# Mutating a minibinder against SufE

The target is the Fe-S metabolism associated protein SufE from Alphaproteobacteria: MLPPIAEIVDNFAFLEEWEDRHQYLMELGRKLPPLPEEARTEANKVRGCVSQVWLETLVDRAGGTPRLHFRGDSDAHITKGVVAVLIAFFDGRPAADAAKADAFGLFQKLGLSEHLTAQRSNGARAMMERMRSDAARVAEAA

The starting binder has 64 residues: MSLEEELQSLARQIIAAAKAKNKALLKRLYKRFRKVLKKSGGKLSPWKQTGFELFQLYQEYFNR

A model of the two together, with the target as the first chain:
């Protein structure tokens, strides 16, 4: 089970060395629930990632305002950590809020933008754009 | 005192600070632990892993 995003932010603030933050990111990836194989489809695959990344967007309309839930996975340990952070940030938000949420600002705050390779940073951007695009589509259809 | 002896002493103090629920002291001690580890010329995997285990202790006492 993933910790709430506020806990993740506090832990990154406590851990000031990149080596520690990197190990924590891998720990978060290990807490990511395994994505069922039937959800590892081409439709769920995020393009632009060097590693294989799957994101499934689930919509909860029960409260009248659509809320998003996400599942995801990756075949790379550090990328699973990036997926975990993004899920913790986006999960459960109203779709309209998720569509405008500043995941880039989050990554800068955590120091992730400075320490990930360019390919991993582009992959994280692709994941953010996919999540925001799905959210915008859901918000628009409401 | 040797750097390894200093790391061991800091680890004990970190555990005590966690038990006392003293977050500010724990954070300062952890920073000192990392600084001493850097001075050691730090290829010593056991002490790096020990540092992360001490962070996990912080999580247990302060992130509930």
């Amino acid at each position: 089970m993933l910790p709430p995003i506020a806990e993740i932010v506090d832990n990154f603030a406590f851990l000031e060395e990149w080596e520690d933050r990197h190990q924590y990111l891998m720990e978060l990836g290990r807490k990511l629930p395994p994505l069922p194989e039937e959800a590892r489809t081409e439709a769920n695959k995020v393009r632009g990632c060097v590693s294989q990344v799957w994101l499934e967007t689930l919509v909860d309309r029960a409260g009248g305002t659509p809320r998003l839930h996400f599942r995801g996975d990756s075949d790379a340990h550090i990328t699973k950590g990036v997926v975990a952070v993004l899920i913790a940030f986006f999960d459960g938000r109203p779709a309209a809020d998720a569509a405008k949420a500043d995941a880039f600002g989050l990554f800068q705050k955590l120091g992730l933008s400075e320490h990930l390779t360019a390919q991993r940073s582009n992959g994280a951007r692709a994941m953010m754009e996919r999540m925001r695009s799905d959210a915008a589509r859901v918000a628009e259809a409401a | 005192m040797s750097l390894e002896e200093e790391l061991q002493s800091l680890a004990r103090q970190i555990i005590a600070a966690a038990k006392a629920k003293n977050k500010a002291l724990l954070k300062r001690l952890y920073k000192r632990f990392r600084k001493v580890l850097k001075k050691s010329g730090g290829k010593l995997s056991p002490w790096k892993q020990t540092g992360f285990e001490l962070f996990q202790l912080y999580q247990e006492y302060f992130n509930r």

The site on SufE is mostly helical. Its hydrophobic patch of Phe14, Leu15 and Tyr24 is bordered by acidic residues, including Asp10, Glu16, Glu17, Glu19, Asp20 and Glu27. The binder covers the patch with its second and third helices and meets the acids with lysine and arginine side chains.

All structures and effects on binding described here are computed, not measured. Each design is made from and compared with the parent, meaning the best design so far. Mutations always refer to the binder.

## Design 1: Lys23Met/Lys48Glu

Lys23Met/Lys48Glu is predicted to weaken binding. The parent's Lys23 and Lys48 form salt bridges with target Asp10 and Glu19, respectively. The mutant cannot be placed reliably on SufE, but removing one positive charge and reversing another probably suits this acidic surface poorly.

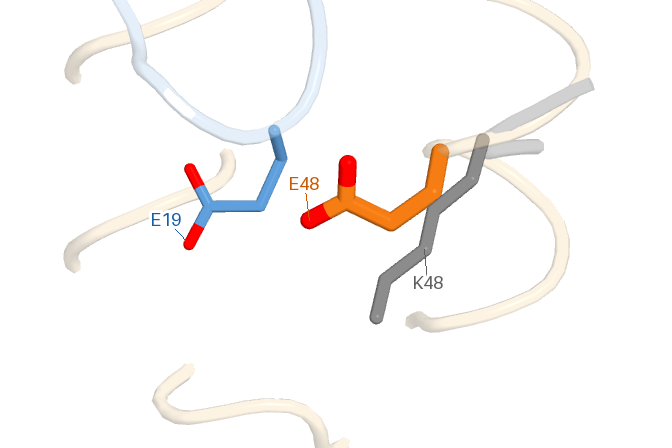
Lys48Glu beside target Glu19, with the old side chain gray, the new one orange and the target blue. Here and below, any dashes link polar atoms that lie close in one sampled model; the text follows the consensus of the predictions, so the two can differ.

## Design 2: Lys27Arg/Phe52Tyr/Phe55Tyr/Tyr58Phe

Predicted binding weakens with Lys27Arg/Phe52Tyr/Phe55Tyr/Tyr58Phe. In the parent, Lys27 touches target Phe14, Phe52 and Phe55 cover the hydrophobic patch, and Tyr58 hydrogen-bonds to target Asp10. The mutations remove that bonding hydroxyl and add others where burial may be costly. No dependable model of the complex is available to check either explanation.

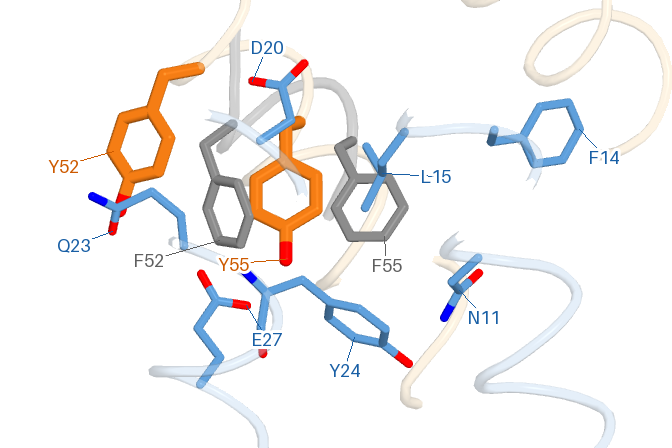
Phe55Tyr and Phe52Tyr with target Phe14, Leu15, Gln23 and Tyr24.

## Design 3: Lys31Arg/Phe52Trp/Asn63His

Lys31Arg/Phe52Trp/Asn63His is predicted to strengthen binding greatly and becomes the parent. Arg31 keeps the salt bridge to target Glu16 and also lies against it, while Trp52 rests on target Gln23 and Tyr24. In the binder's terminal loop, Asn63 only grazes target Glu7, whereas His63 settles against it and hydrogen-bonds to target Asp10 and Asn11. Binder Lys27 also gains a salt bridge to target Asp10, and Gln59 a hydrogen bond to target Asn11. This polar network may help, though no mutation can take sole credit.

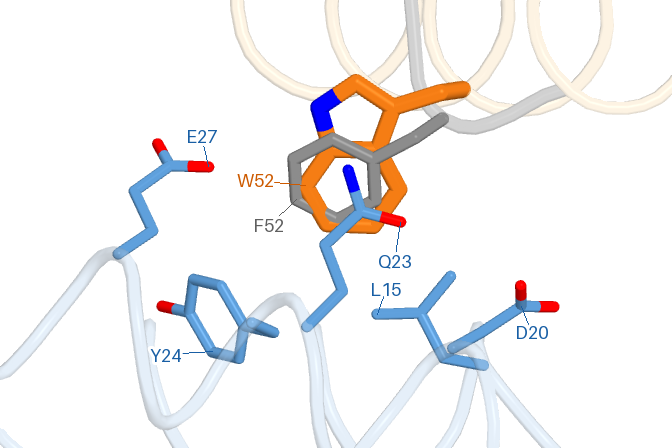
Phe52Trp with target Gln23, Tyr24 and Glu27.

## Design 4: Lys27Tyr/Tyr30Phe/Gly51Lys

Lys27Tyr/Tyr30Phe/Gly51Lys strengthens predicted binding and is carried forward. Tyr27 gives up the bridge to target Asp10 and lies over Ala13 and Phe14, while Phe30 retains contact with target Phe14 and Leu15. Lys51 reaches from helix 3 to target Asp20, a plausibly useful charge pairing that glycine cannot make. Meanwhile, binder Arg34 moves from target Glu19 and Asp20 to Glu16 and the Leu15 backbone.

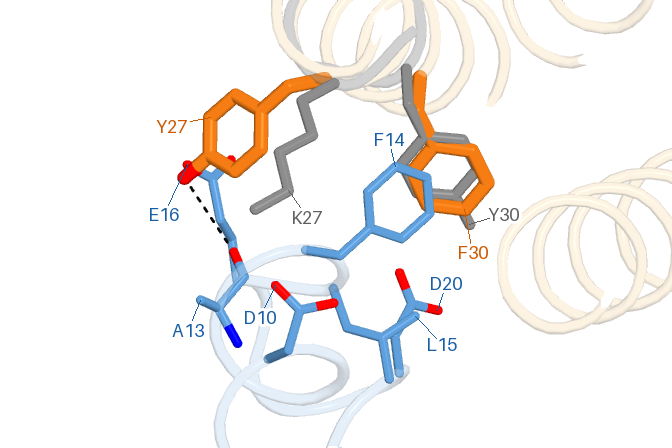
Lys27Tyr and Tyr30Phe with target Ala13, Phe14 and Leu15.

## Design 5: Tyr27Thr/Arg64Gln

With Tyr27Thr/Arg64Gln, binding is predicted to strengthen markedly, giving a new parent. The smaller Thr27 still touches target Phe14 but leaves Ala13. At the binder's end, Gln64 brushes target Glu7, where arginine has no lasting contact. These modest changes do not explain so large a gain.

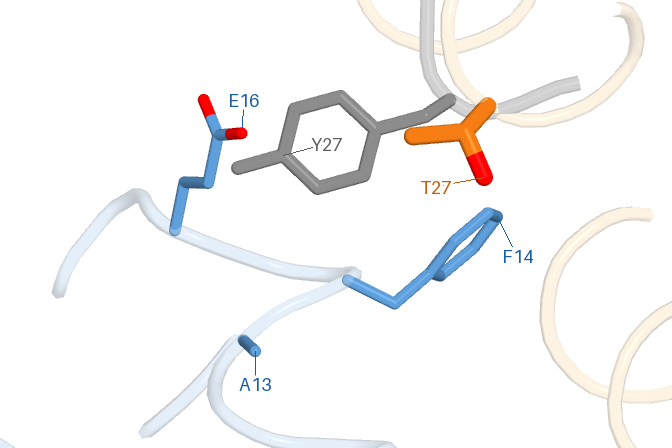
Tyr27Thr with target Ala13, Phe14 and Glu16.

## Design 6: Thr27Lys/Phe30Tyr/Lys35Glu

Thr27Lys/Phe30Tyr/Lys35Glu is expected to weaken binding. Lys27 keeps contact with target Phe14, but Tyr30 loses target Leu15, perhaps because the more polar ring sits differently. Binder position 35 has no stable partner before or after, although a negative charge there could reduce attraction to the acidic site.

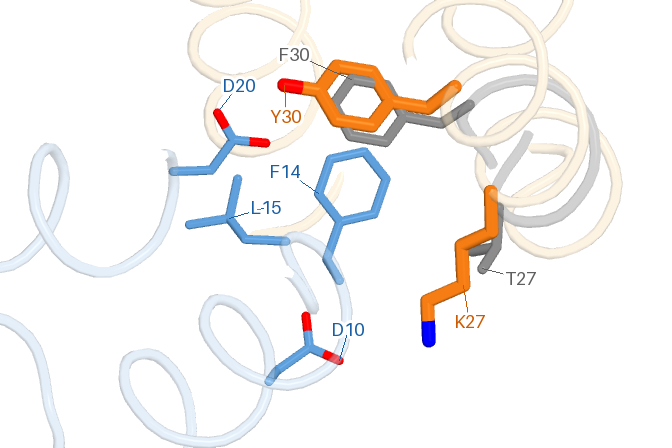
Phe30Tyr and Thr27Lys with target Asp10, Phe14, Leu15 and Asp20.

## Design 7: Arg34Lys/Lys38Arg/Lys51Arg

Much weaker binding is predicted for Arg34Lys/Lys38Arg/Lys51Arg. Every charge is conserved: Lys34 still pairs with target Glu16, Arg38 with Glu17, and Arg51 with Asp20 and now Glu19. Binder Phe30 loses contact with target Leu15, which may matter, but the contacts otherwise offer little explanation.

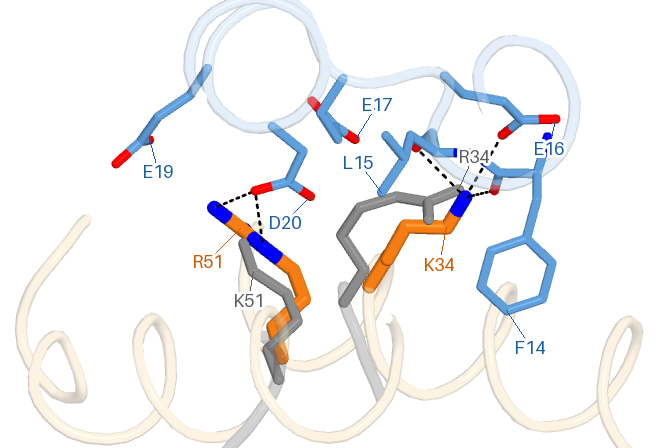
Arg34Lys and Lys51Arg with target Leu15, Glu16, Glu19 and Asp20.

## Design 8: Arg34Ile/Trp52Leu/Tyr58His/His63Tyr

Arg34Ile/Trp52Leu/Tyr58His/His63Tyr is predicted to weaken binding severely, and its placement on SufE is uncertain. Isoleucine cannot reproduce arginine's bridge to target Glu16, and leucine offers less surface than tryptophan to target Gln23, Tyr24 and Glu27. The other mutations replace hydrogen-bond partners of target Asp10. Any of these could contribute.

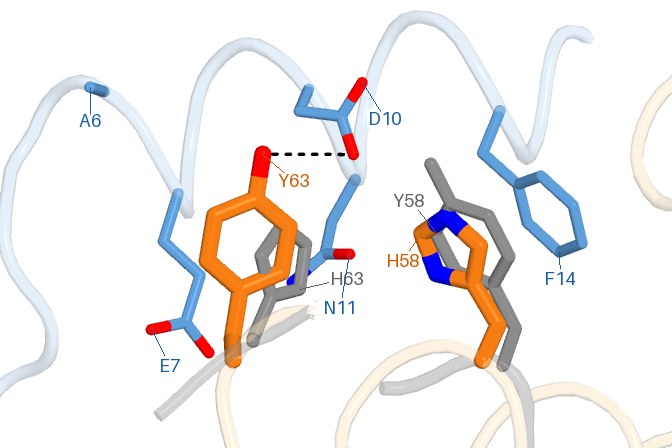
His63Tyr and Tyr58His with target Glu7, Asp10, Asn11 and Phe14.

## Design 9: Leu26Phe/Lys48Ile/Tyr58Asp

Computed binding weakens sharply with Leu26Phe/Lys48Ile/Tyr58Asp. No trustworthy complex emerges, so the parent's contacts are the only guide. Ile48 cannot form a salt bridge to target Glu19, and Phe26 adds bulk beside target Phe14. Asp58 removes a ring from that same phenylalanine and may repel target Asp10.

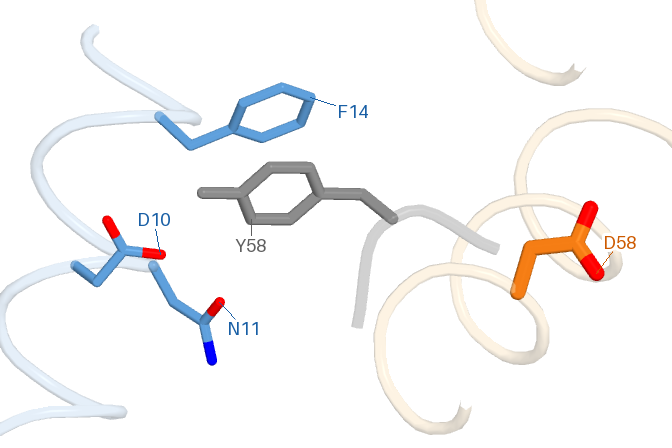
Tyr58Asp, laid onto the parent's pose, with target Asp10, Asn11 and Phe14.

## Design 10: Thr27Tyr/Gln56Tyr

Thr27Tyr/Gln56Tyr is predicted to weaken binding greatly. Yet Tyr27 adds a hydrogen bond to the target Ala13 backbone, Tyr56 makes a new one to target Glu27, and Trp52 spreads onto target Leu15 and Asp20. The contacts do not account for the loss. Together with design 5, it suggests that threonine suits binder position 27 better than tyrosine, though neither design isolates the swap.

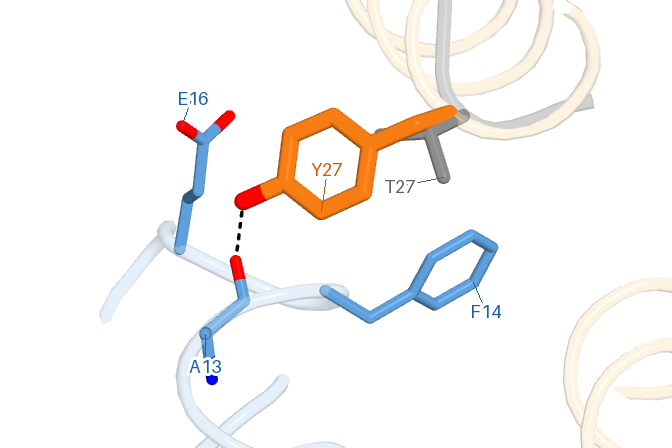
Thr27Tyr with target Ala13, Phe14 and Glu16.

## Design 11: Lys23Gln/Arg31Ala/Gln59Lys

For Lys23Gln/Arg31Ala/Gln59Lys, the prediction is far weaker binding. Binder Gln23 and Ala31 lose the bridges to target Asp10 and Glu16. Lys59 trades the hydrogen bond to target Asn11 for a bridge to target Glu27, but approaches the like charge of target Lys31. Helix 2 also loses hydrophobic contacts, suggesting that its charged residues help seat it.

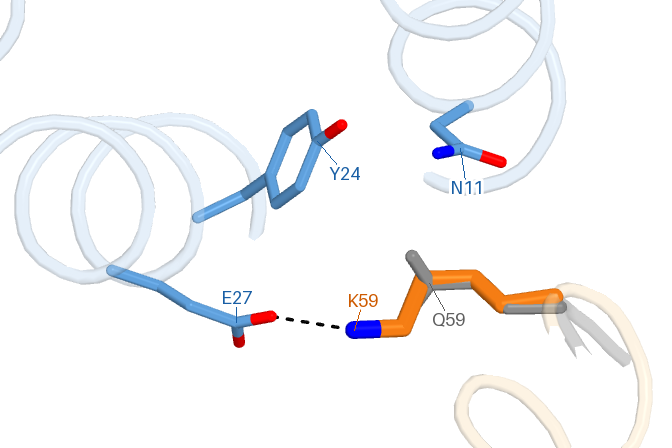
Gln59Lys with target Asn11, Tyr24 and Glu27.

## Design 12: Leu26Phe/Phe30Ile/Arg34Glu/Phe55Leu

Leu26Phe/Phe30Ile/Arg34Glu/Phe55Leu greatly weakens modelled binding. Phe26 still meets target Phe14, but Ile30 loses target Leu15, and Leu55 loses target Asn11 and Tyr24. Glu34 abandons the bridge to target Glu16 and sits near Glu17 and Asp20. Charge repulsion and poorer coverage of the patch are both plausible causes.

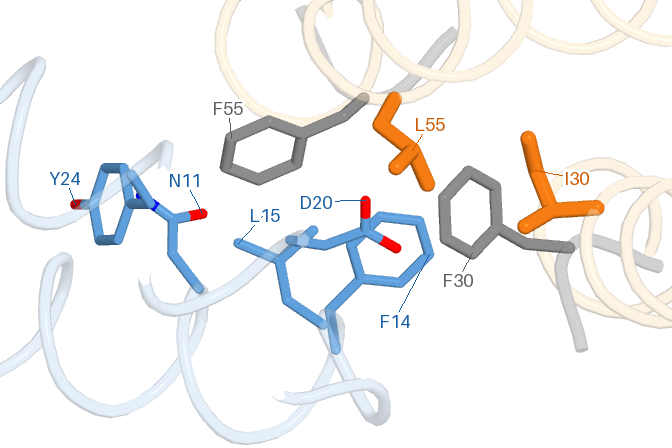
Phe55Leu and Phe30Ile with target Asn11, Phe14, Leu15 and Tyr24.

## Design 13: Leu26Val/Arg34Gln/Lys38Arg/Pro46His

Leu26Val/Arg34Gln/Lys38Arg/Pro46His is predicted to strengthen binding and takes over as parent. Gln34 loses the bridge to target Glu16, but its amide keeps the hydrogen bond to the Leu15 backbone and adds one to Asp20. Val26 still touches target Phe14, Arg38 preserves the bridge to target Glu17, and His46 stays out of contact. Binder Arg31 gains hydrogen bonds to the backbone of target Ala13 and Phe14, so helix 2 may fit more closely.

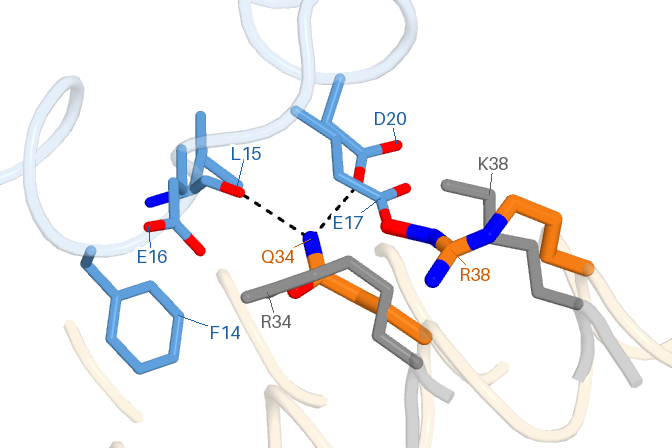
Arg34Gln and Lys38Arg with target Leu15, Glu16, Glu17 and Asp20.

## Design 14: Phe30Ala/Lys48Arg/Phe55Leu

Binding is expected to weaken steeply with Phe30Ala/Lys48Arg/Phe55Leu. Ala30 no longer reaches target Leu15, Leu55 leaves target Tyr24, and binder Arg31 loses its bonds to the target backbone. Arg48 adds polar contacts with target Asp20 and Gln23, which apparently cannot offset the loss of the rings.

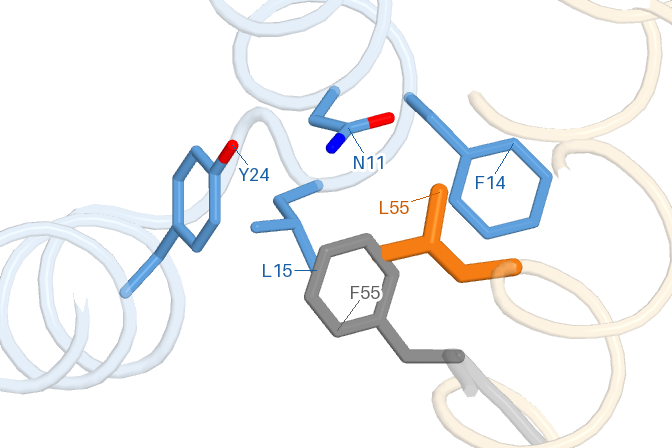
Phe55Leu with target Asn11, Phe14, Leu15 and Tyr24.

## Design 15: Phe30Leu/Lys48Arg/Phe55Leu

Phe30Leu/Lys48Arg/Phe55Leu is predicted to weaken binding greatly, with no reliable bound arrangement. Arg48 conserves the charge that faces target Glu19 in the parent. The leucines remain hydrophobic, but may lack the broad, flat surfaces with which the parent's phenylalanines cover target Phe14 and Leu15.

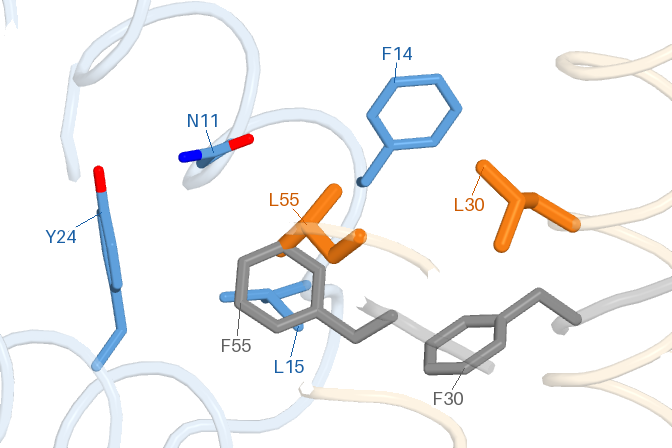
Phe55Leu and Phe30Leu with target Phe14, Leu15 and Tyr24.

## Design 16: Phe55Leu/Gln59Asn

Phe55Leu/Gln59Asn makes predicted binding much weaker. Leu55 touches the same target residues as phenylalanine, and Asn59 keeps the hydrogen bond to target Asn11. The losses lie elsewhere: binder Thr27 leaves target Phe14, and His63 loses its bond to target Asn11. The shorter side chains may shift how the binder sits.

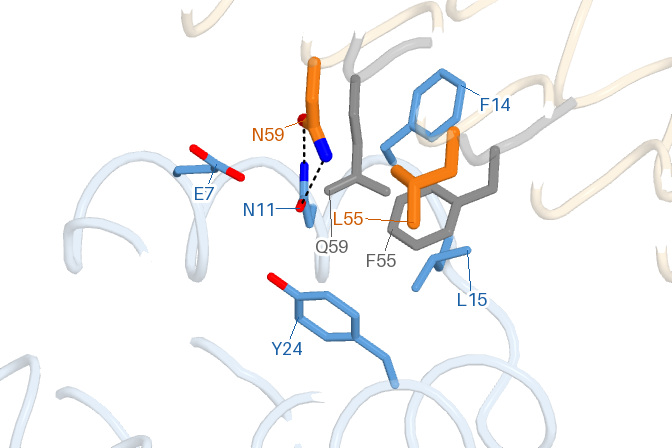
Phe55Leu and Gln59Asn with target Glu7, Asn11, Phe14 and Tyr24.

## Design 17: Phe30Tyr/Lys51Glu

Phe30Tyr/Lys51Glu is predicted to weaken binding sharply. Glu51 replaces the salt bridge to target Asp20 with a probably repulsive pair of acids. Tyr30 loses target Leu15, as in design 6, and binder Gln34 lets go of that residue's backbone.

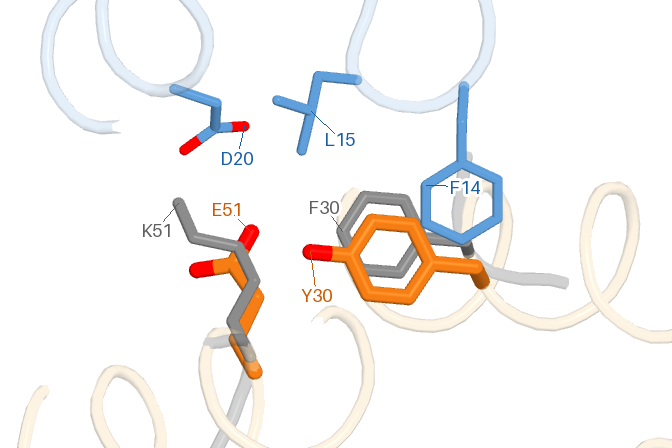
Phe30Tyr and Lys51Glu with target Phe14, Leu15 and Asp20.

## Design 18: Gln34Leu/Lys48Glu/Phe55Leu

Far weaker binding is computed for Gln34Leu/Lys48Glu/Phe55Leu. Leu34 touches target Asp20 but cannot make glutamine's hydrogen bonds, and Glu48 forfeits the bridge to target Glu19. Both Leu55 and binder Phe30 lose target Leu15, so polar and hydrophobic losses probably combine.

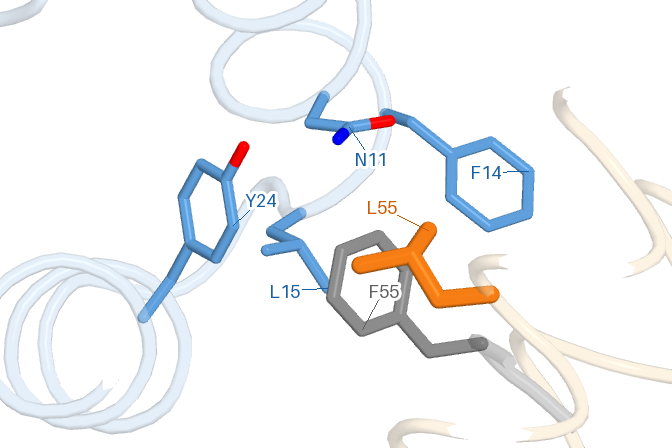
Phe55Leu beside target Asn11, Phe14, Leu15 and Tyr24.

## Design 19: Gln34Ile/His63Tyr

Gln34Ile/His63Tyr is predicted to weaken binding. Ile34 stays against target Glu17 but loses the hydrogen bonds to Leu15 and Asp20. Tyr63 retains the contacts with target Glu7 and Asp10, yet neither it nor binder Gln59 now bonds to target Asn11. Surface contact seems a poor substitute for these polar interactions.

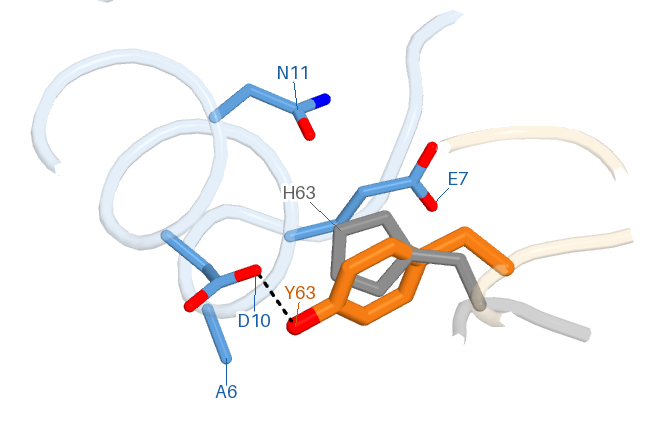
His63Tyr with target Glu7, Asp10 and Asn11.

## The resulting binder

Design 13 is the best overall and is predicted to bind far more strongly than the start, with a confidently modelled interface. It carries Leu26Val/Lys27Thr/Tyr30Phe/Lys31Arg/Arg34Gln/Lys38Arg/Pro46His/Gly51Lys/Phe52Trp/Asn63His/Arg64Gln.

Its sequence is: MSLEEELQSLARQIIAAAKAKNKALVTRLFRRFQKVLRKSGGKLSHWKQTKWELFQLYQEYFHQ

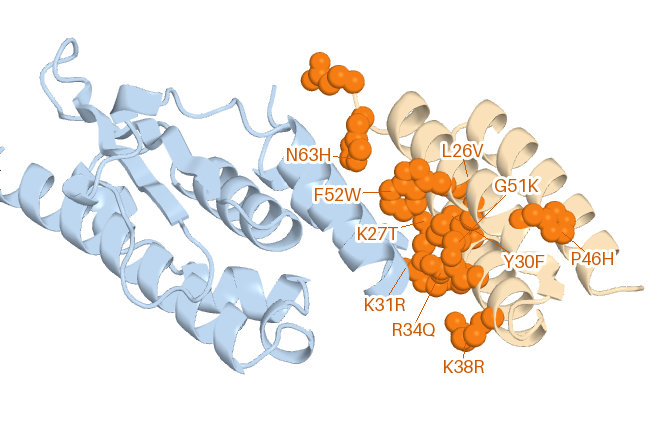
The final complex, with SufE pale blue, the binder pale orange and side chains that differ from the start as orange spheres.

## What SufE wants from a binder

Because every design combines mutations, preferences at single positions are inferences. At the center, the predictions favor aromatic side chains: binder Phe30 and Phe55 over target Phe14 and Leu15, and Trp52 against target Gln23 and Tyr24. The compact binder residues Val26 and Thr27 complete the contact with target Phe14.

Around this core, they favor positive charges facing the target's acids: binder Lys23 to Asp10, Arg31 to Glu16, Arg38 to Glu17, Lys48 to Glu19 and Lys51 to Asp20. They also favor well-placed hydrogen bonds, from binder Gln34 to target Asp20 and the Leu15 backbone, and from binder Tyr58, Gln59 and His63 to the region of target Asp10 and Asn11.

The predictions disfavor designs with acids at binder positions 34, 48, 51 or 58, aliphatic residues at 30, 34 or 55, or tyrosine restored at 27 or 30. Extra contacts alone are a poor guide, and every design that loses the contact between binder position 30 and target Leu15 is predicted to bind more weakly.